# Side-chain swaps in an antibody Fv against a cyanobacterial DUF4926 protein

The target was a DUF4926 domain-containing protein from Cyanobacteriota, possibly a single domain of it.

Target sequence: MIKPELFDLVELLINLPEAKQFVGSQGTIVECFDNGKYEVEFSNEEGETIALCTLSEKEFIVVWQAKTKTWLSVSERL

Starting Fv, numbered sequentially along each chain: VH: EVQLEQSGAELMKPGASVKISCKATGYDFNNYYMEWIKQRPGHSLEWIGEILISKGLLYYNEKVKGKVTFTADASSNTAYMQLSSLTSEDSAVYYCARDTRVFDYWGQGTTLTVSS VL: DIELTQSPATLSVTPGDSVSLSCRASQSVQSFLHWYQQKSHESPRLLIKYASTLMSGIPSRFSGSGSGTDFTLSINSVETEDFGVYFCQQDNSTPYTFGGGTKLDIK

The two are predicted to dock like this:
């Protein structure tokens, strides 16, 4: 599948109630760790950071790929 | 209140199959991973795997490949773990646990005894 | 697989003593290390997440420290309700793994 990379837009597959983010919430990868985890920033409509969450690949899908500047189709997101 | 209620103890013969249930209440069951953990007497806790019900995503520990099958029924908020071809090494307490990036709530455990 | 080694296997103490329990990882788990308590005939209970963050409702006499490969769970002034088995667990990488446990017994 698509390997997540820095600045990709991702969509949650799980709820994160402590961060007030839920399935379908979108965020941006702001750091990639060596263990397959990613720091994801969730922002409001004004660009202010609402939450920073450390997530594994199992917890989200990539919906927009920064390096190619392309939106991914449903089949590519899986 | 989050609660995970597991099915009762099982006494099984070698070669049989068993299905253990975990009924969730008090939270959005479909949108969290459910974890399964094995605890044999005198052994460490062993991670079996996890399921994300809403997406049908399944991840198994490689050591249990072919032994374990996860299923779920979203309408009844119940997760299931099936163990096949039982041996005495499958005798253990089995737990389900909710994953919120940590295993924060655990079921009460289901004791499985496999004896000839 | 990342192996977690807990020591000592058993620790016998009197209520009021302070203790430290060790968990060592075979490779770095960064801060993705969690501590559980399991009393006799009960399921595990999460005490500390991410090496040092105390879960809500857990007494402040419990604390955790460490990162990388060496982690410590400390209990200041052990109470009778604290006796049981303590496990560390990592979710740095799959498969998730647990330590063998440290049994905290009354002397």
């Amino acid at each position: 599948m698509i390997k997540p990379e820095l600045f990709d837009l991702v969509e949650l597959l799980i709820n994160l109630p402590e961060a007030k983010q839920f399935v379908g919430s979108q965020g941006t990868i702001v750091e990639c760790f060596d263990n397959g985890k990613y720091e994801v920033e969730f922002s409001n409509e004004e660009g202010e950071t609402i939450a920073l969450c450390t997530l594994s690949e199992k917890e989200f899908i990539v919906v927009w790929q920064a390096k190619t500047k392309t939106w991914l189709s449903v089949s590519e997101r899986l | 209140e989050v609660q995970l209620e597991q099915s009762g103890a099982e006494l099984m013969k070698p070669g049989a199959s068993v299905k253990i249930s975990c009924k969730a209440t008090g939270y959005d069951f479909n949108n969290y991973y459910m974890e399964w953990i094995k605890q044999r007497p005198g052994h460490s806790l062993e991670w079996i795997g996890e399921i994300l019900i809403s997406k049908g995503l399944l991840y198994y520990n490689e050591k249990v490949k072919g032994k374990v099958t996860f299923t779920a029924d979203a309408s009844s908020n119940t997760a299931y773990m099936q163990l096949s071809s039982l041996t005495s090494e499958d005798s253990a307490v089995y737990y389900c646990a909710r994953d919120t990036r940590v295993f924060d709530y655990w079921g009460q455990g289901t004791t499985l005894t496999v004896s000839s | 697989d990342i192996e977690l080694t807990q020591s000592p296997a058993t620790l016998s103490v009197t209520p009021g003593d302070s203790v430290s329990l060790s968990c060592r990882a075979s490779q770095s788990v960064q801060s993705f290390l969690h501590w559980y308590q399991q009393k006799s005939h009960e399921s595990p209970r999460l005490l500390i997440k991410y090496a040092s963050t105390l879960m809500s409702g857990i007494p402040s006499r419990f604390s955790g420290s460490g990162s990388g490969t060496d982690f410590t769970l400390s209990i200041n002034s052990v109470e009778t309700e604290d006796f049981g088995v303590y496990f560390c667990q990592q979710d740095n990488s799959t498969p998730y793994t647990f330590g063998g446990g440290t049994k905290l017994d009354i002397k």

All structures and binding changes here were computed from modelled interfaces, and none was measured.

## 1. Heavy-chain S54R / light-chain F32D

Heavy-chain S54, in CDR-H2, only grazed target L13, while light-chain F32, in CDR-L1, packed against target K37 and T54. With both swapped, predicted affinity decreased, and the starting design remained the running best.

The arginine hydrogen-bonded to the backbone of target L13 and lay against V23. The aspartate formed a salt bridge with target K37, and heavy-chain R101 gained one with target E59. Exposed charge pairs must compete with water, so these may have repaid too little for the lost aromatic packing, though either swap could have been responsible.

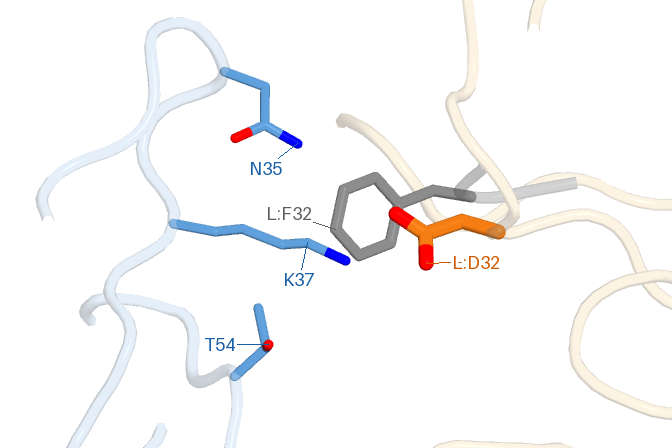
Light-chain F32D beside target N35, K37 and T54, with the old side chain gray, the new one orange and target residues blue. Throughout, dashed lines are the polar contacts of just the one model drawn; the text goes by what most predictions agree on, which may be fewer bonds.

## 2. Heavy-chain E50L / light-chain D91S

Heavy-chain E50, in CDR-H2, packed against target K58 and formed a salt bridge with it. Light-chain D91, in CDR-L3, hydrogen-bonded through its backbone to target K37. This mutant was far less likely to bind, by the model.

It could not be placed reliably on the target. Leucine cannot balance a lysine's charge, so losing the E50 salt bridge was a plausible cause, although D91S was never tested separately.

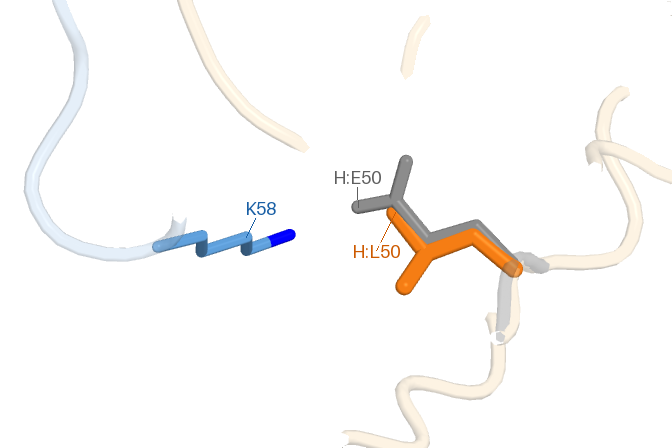
Heavy-chain E50L near target K58, with the mutant laid onto the earlier design's pose.

## 3. Heavy-chain Y32H / light-chain T94S

In CDR-H1, heavy-chain Y32 rested against target N15 and P17. Light-chain T94, in CDR-L3, had no lasting contact with the target. The pair was predicted to be harmful.

Histidine touched the same residues, and the serine stayed out of contact. Light-chain N92 gained a backbone hydrogen bond to target N35, but heavy-chain R101 lost its bond to the backbone of target T54. Perhaps the smaller, more polar ring covered the proline less well.

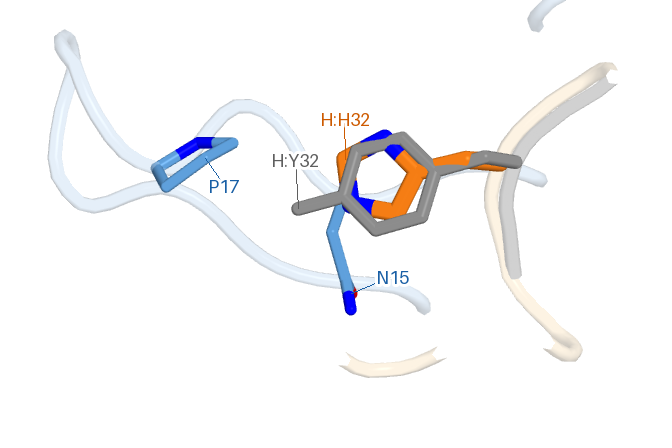
Heavy-chain Y32H next to target N15 and P17.

## 4. Heavy-chain N31Q

Heavy-chain N31, in CDR-H1, made a backbone-to-backbone hydrogen bond with target N15 and packed against V23, both loop residues. Lengthening its side chain by a methylene lowered predicted affinity.

Glutamine kept these contacts and added packing against target N15, and light-chain N92 again bonded through its backbone to target N35. However, heavy-chain D28 lost its hydrogen bond to target N15. The longer side chain may have disturbed a close fit around that loop.

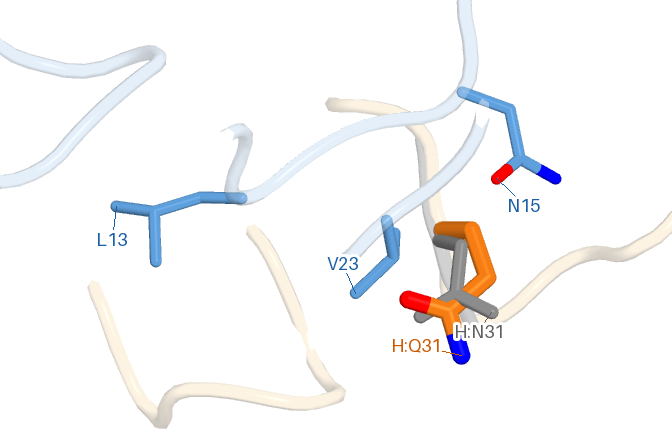
Heavy-chain N31Q with target L13, N15 and V23.

## 5. Heavy-chain Y33H / light-chain T94S

Heavy-chain Y33, in CDR-H1, packed against target I14 and K58 and hydrogen-bonded to the K58 backbone. Light-chain T94 made no steady contact. Together the swaps were predicted to be strongly deleterious.

No dependable binding pose emerged. Histidine has less reach and less nonpolar surface than tyrosine, so it probably could not span the same target residues, though the serine's share was not isolated.

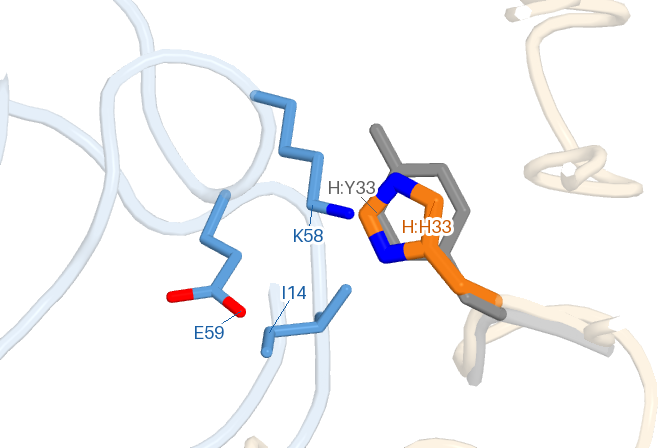
Heavy-chain Y33H near target I14, K58 and E59.

## 6. Heavy-chain N30G / light-chain T94D

Neither heavy-chain N30, in CDR-H1, nor light-chain T94 held a steady contact with the target. Predicted affinity increased, and this mutant became the running best, carrying both swaps forward.

The aspartate formed a salt bridge with target K58, a helix residue already paired with heavy-chain E50. More negative charge around that lysine was the likeliest reason for the gain. The glycine made no contact, but an effect on loop shape could not be excluded.

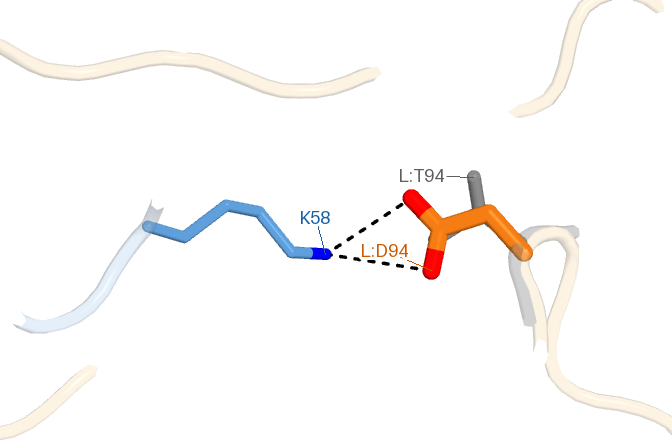
Light-chain T94D beside target K58.

## 7. Heavy-chain K55Y

Heavy-chain K55, in CDR-H2, lay against target L13. The swap to tyrosine was predicted to be neutral, and the running best kept its lysine.

The ring packed against target L13 and V23, and heavy-chain R101 picked up contact with target E59. A lysine's hydrocarbon stem and an aromatic ring can both cover a leucine, which may explain the tolerance. The extra contacts brought no evident benefit.

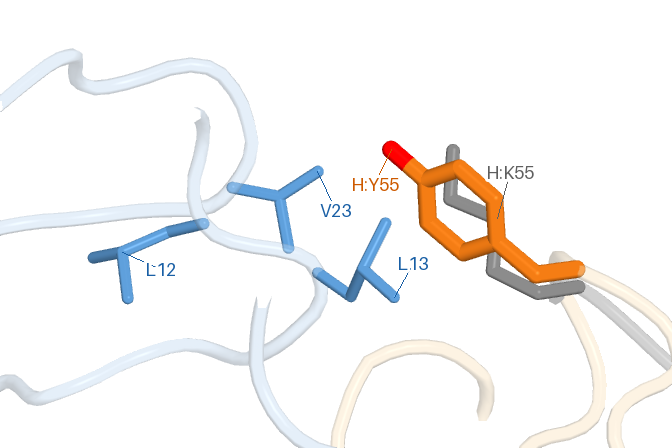
Heavy-chain K55Y with target L12, L13 and V23.

## 8. Heavy-chain I53P/L58K

Heavy-chain I53 and L58 both sat in CDR-H2 without steady target contacts. By the model, the mutant was more likely to bind, and it took over as the running best with both swaps.

Neither new residue engaged the target, so the contacts did not explain the gain. Proline might have stiffened the loop, or lysine might have suited a solvent-facing position better than leucine.

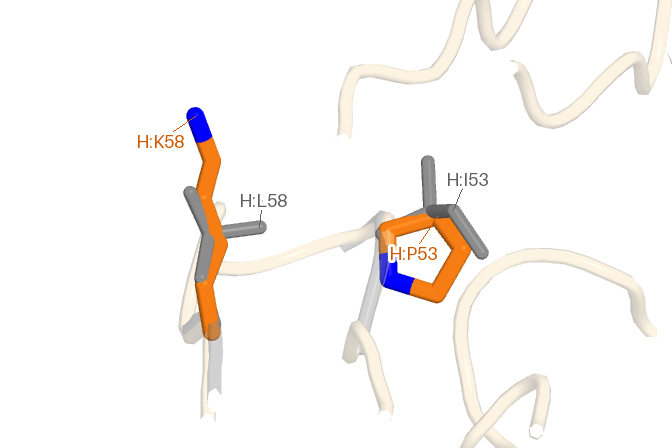
Heavy-chain I53P/L58K, with no target residue close enough to be drawn.

## 9. Heavy-chain D28S/D104E

Heavy-chain D28, in CDR-H1, hydrogen-bonded to target N15, whereas heavy-chain D104, in CDR-H3, had no regular partner on the target. These swaps were predicted to be deleterious and were dropped.

Serine only brushed target N15, and the glutamate remained out of contact. Heavy-chain N31 gained packing against target N15, which apparently did not compensate. The missing hydrogen bond was the simplest explanation, though D104E could have acted indirectly.

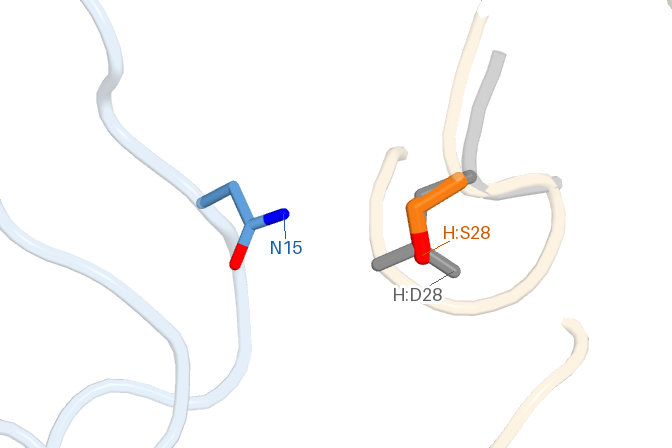
Heavy-chain D28S next to target N15.

## 10. Heavy-chain N31Y/Y59E

Heavy-chain N31 contacted target N15 and V23, and heavy-chain Y59, in CDR-H2, packed along target K58. The model rated this mutant less likely to bind than the running best.

The new tyrosine kept the backbone bond and packed against target N15 and V23. The glutamate hardly reached target K58, and light-chain D94 lost its salt bridge to that lysine. The ring of heavy-chain Y59 may have helped hold the lysine in place, a role another acid could not fill.

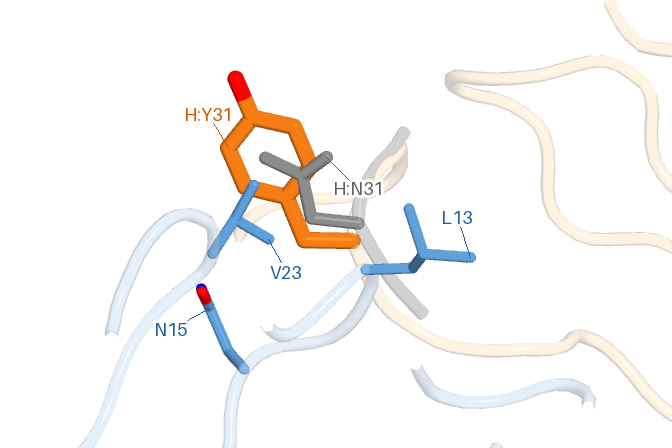
Heavy-chain N31Y with target L13, N15 and V23.

## 11. Heavy-chain N31R/Y33W

Heavy-chain N31 sat against target N15 and V23, and heavy-chain Y33 spanned target I14 and K58. With both enlarged, predicted affinity fell sharply.

Arginine kept the backbone bond and packed against target N15 and V23. Tryptophan held the packing and hydrogen bond at target K58 but lost I14. Heavy-chain L52 also lost target I14, and heavy-chain D28 lost its bond to target N15, while heavy-chain R101 gained contact with target E59. The added bulk probably pushed the antibody off the target's I14–N15 loop.

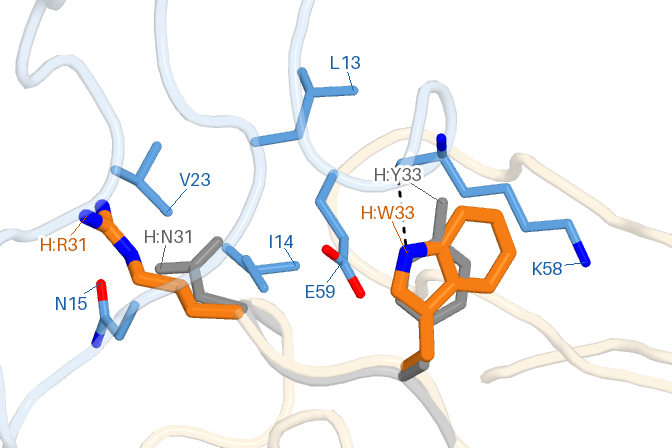
Heavy-chain N31R/Y33W among target L13, I14, N15, V23, K58 and E59.

## 12. Heavy-chain N31V/Y59E

Here valine replaced heavy-chain N31, beside target N15 and V23, and glutamate again replaced heavy-chain Y59, which lay along target K58. The combination was predicted to be harmful.

Valine preserved the backbone bond and packed against target N15 and V23, but heavy-chain D28 lost its hydrogen bond. The glutamate again made only glancing contact with target K58. Every replacement for heavy-chain N31 had added packing against target N15 in a mutant predicted to bind less well, suggesting that asparagine's fit mattered more than extra contact. Only N31Q had been tested alone, however.

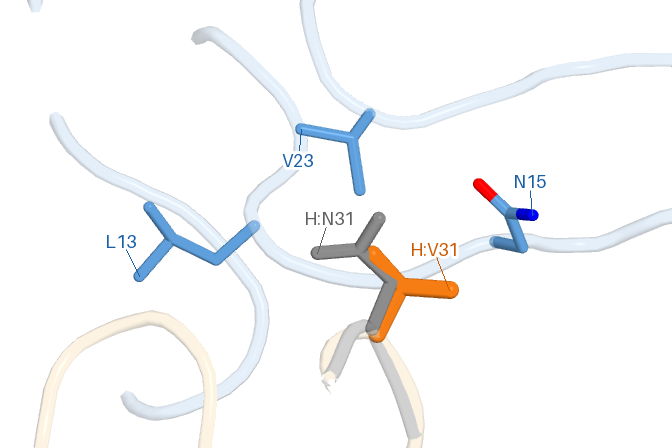
Heavy-chain N31V with target L13, N15 and V23.

## 13. Heavy-chain Y33S

This swap exchanged heavy-chain Y33, which touched target I14 and K58, for a small side chain that still carried a hydroxyl. Predicted affinity decreased steeply.

The model found no convincing pose, and this time the loss belonged to one position. Serine has neither a ring for packing nor the length to put its hydroxyl in the same place. Taken with the histidine and tryptophan mutants, this suggested a need for tyrosine's particular size and reach.

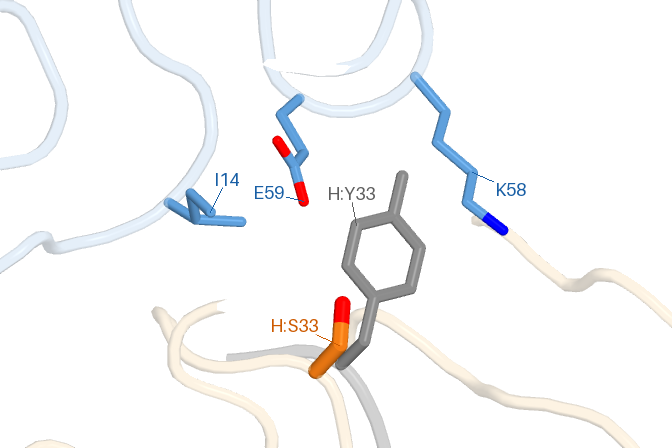
Heavy-chain Y33S near target I14, K58 and E59.

## 14. Light-chain D94N

Light-chain D94 formed a salt bridge with target K58. Swapping it for asparagine, similar in shape but uncharged, was predicted to be deleterious.

Asparagine made no lasting target contact, like the threonine and serine seen there earlier. This pointed to the negative charge as the useful feature and supported giving T94D at least part of the credit in mutant 6.

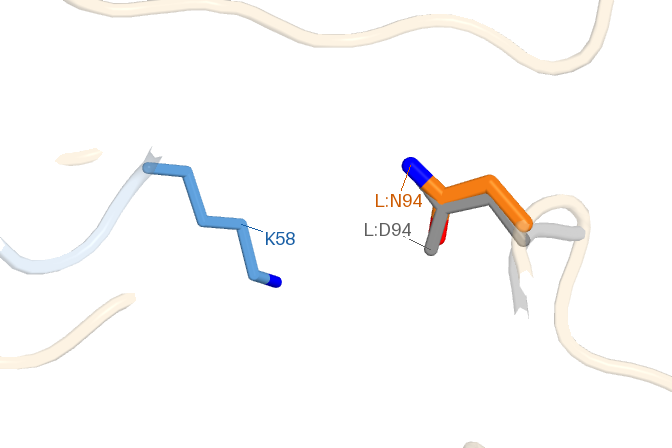
Light-chain D94N beside target K58.

## 15. Heavy-chain D28G / light-chain D94Y

Heavy-chain D28 hydrogen-bonded to target N15, and light-chain D94 paired with target K58. Without these aspartates, the Fv was much less likely to bind, by the model.

Glycine made no contact, and tyrosine merely skimmed target K58. Losing polar anchors on separate parts of the site probably compounded the damage, though their shares could not be separated.

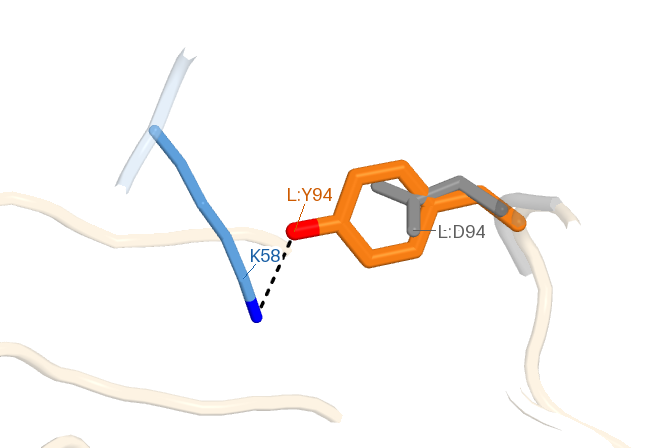
Light-chain D94Y beside target K58.

## 16. Heavy-chain R101Q

Heavy-chain R101, in CDR-H3, packed against target L16 and hydrogen-bonded to the backbone of target T54, in a strand. The swap was predicted to be beneficial, and the mutant became the running best.

Glutamine kept both interactions and added a hydrogen bond to target E59. Although arginine might seem the natural partner for a glutamate, it had not bonded to it in the previous running best. The shorter, neutral amide probably fitted this space better and cost less to shield from water.

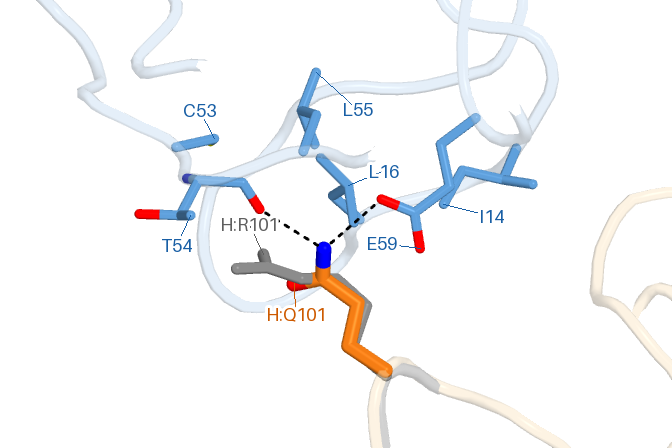
Heavy-chain R101Q among target I14, L16, C53, T54, L55 and E59.

## 17. Heavy-chain L52Y / light-chain N92E

Heavy-chain L52, in CDR-H2, packed against target L13 and I14. Light-chain N92, in CDR-L3, touched and hydrogen-bonded to target N35. The pair was predicted to be very harmful, leaving the running best unchanged.

The mutant's position on the target was uncertain, so any reason was tentative. Tyrosine may have been too large for the leucine's hydrophobic patch, or glutamate may have been repelled by target D34, next to N35.

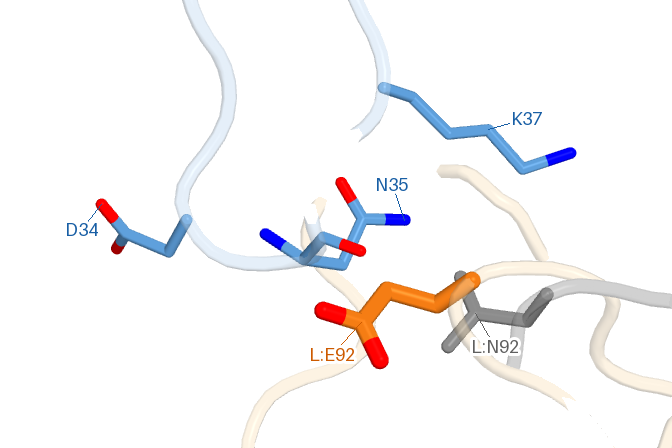
Light-chain N92E near target D34, N35 and K37.

## The final design and the target's preferences

The best design overall was mutant 16, carrying heavy-chain N30G/I53P/L58K/R101Q and light-chain T94D. Its interface was modelled with confidence, and its predicted affinity was far above that of the starting Fv.

Final sequence: VH: EVQLEQSGAELMKPGASVKISCKATGYDFGNYYMEWIKQRPGHSLEWIGEILPSKGLKYYNEKVKGKVTFTADASSNTAYMQLSSLTSEDSAVYYCARDTQVFDYWGQGTTLTVSS VL: DIELTQSPATLSVTPGDSVSLSCRASQSVQSFLHWYQQKSHESPRLLIKYASTLMSGIPSRFSGSGSGTDFTLSINSVETEDFGVYFCQQDNSDPYTFGGGTKLDIK

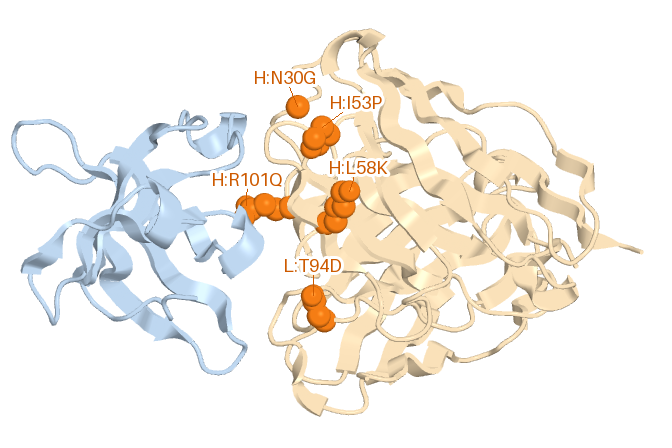
The whole final complex, with the target pale blue, the binder pale orange and side chains that differ from the start as orange spheres.

Around target K58, the predictions favored acids at heavy-chain 50 and light-chain 94, with tyrosines at heavy-chain 33 and 59. Single swaps gave the firmest support for heavy-chain Y33 and light-chain D94.

Along the target's L13–P17 stretch and nearby V23, they favored keeping heavy-chain D28 and N31 for hydrogen bonding, and heavy-chain Y32 and L52 for packing, although only N31 was tested alone. Heavy-chain 55 accepted lysine or tyrosine. Between target L16, T54 and E59, glutamine was preferred to arginine at heavy-chain 101.

Light-chain F32, D91 and N92 held the target's N35–K37 edge and seemed worth keeping, on evidence from paired swaps only. The salt bridge from light-chain K49 to target E18 persisted but went untested.

The predictions argued against removing the acids around target K58, resizing heavy-chain Y33, crowding the target's I14–N15 loop, or trading aromatic packing for extra charge.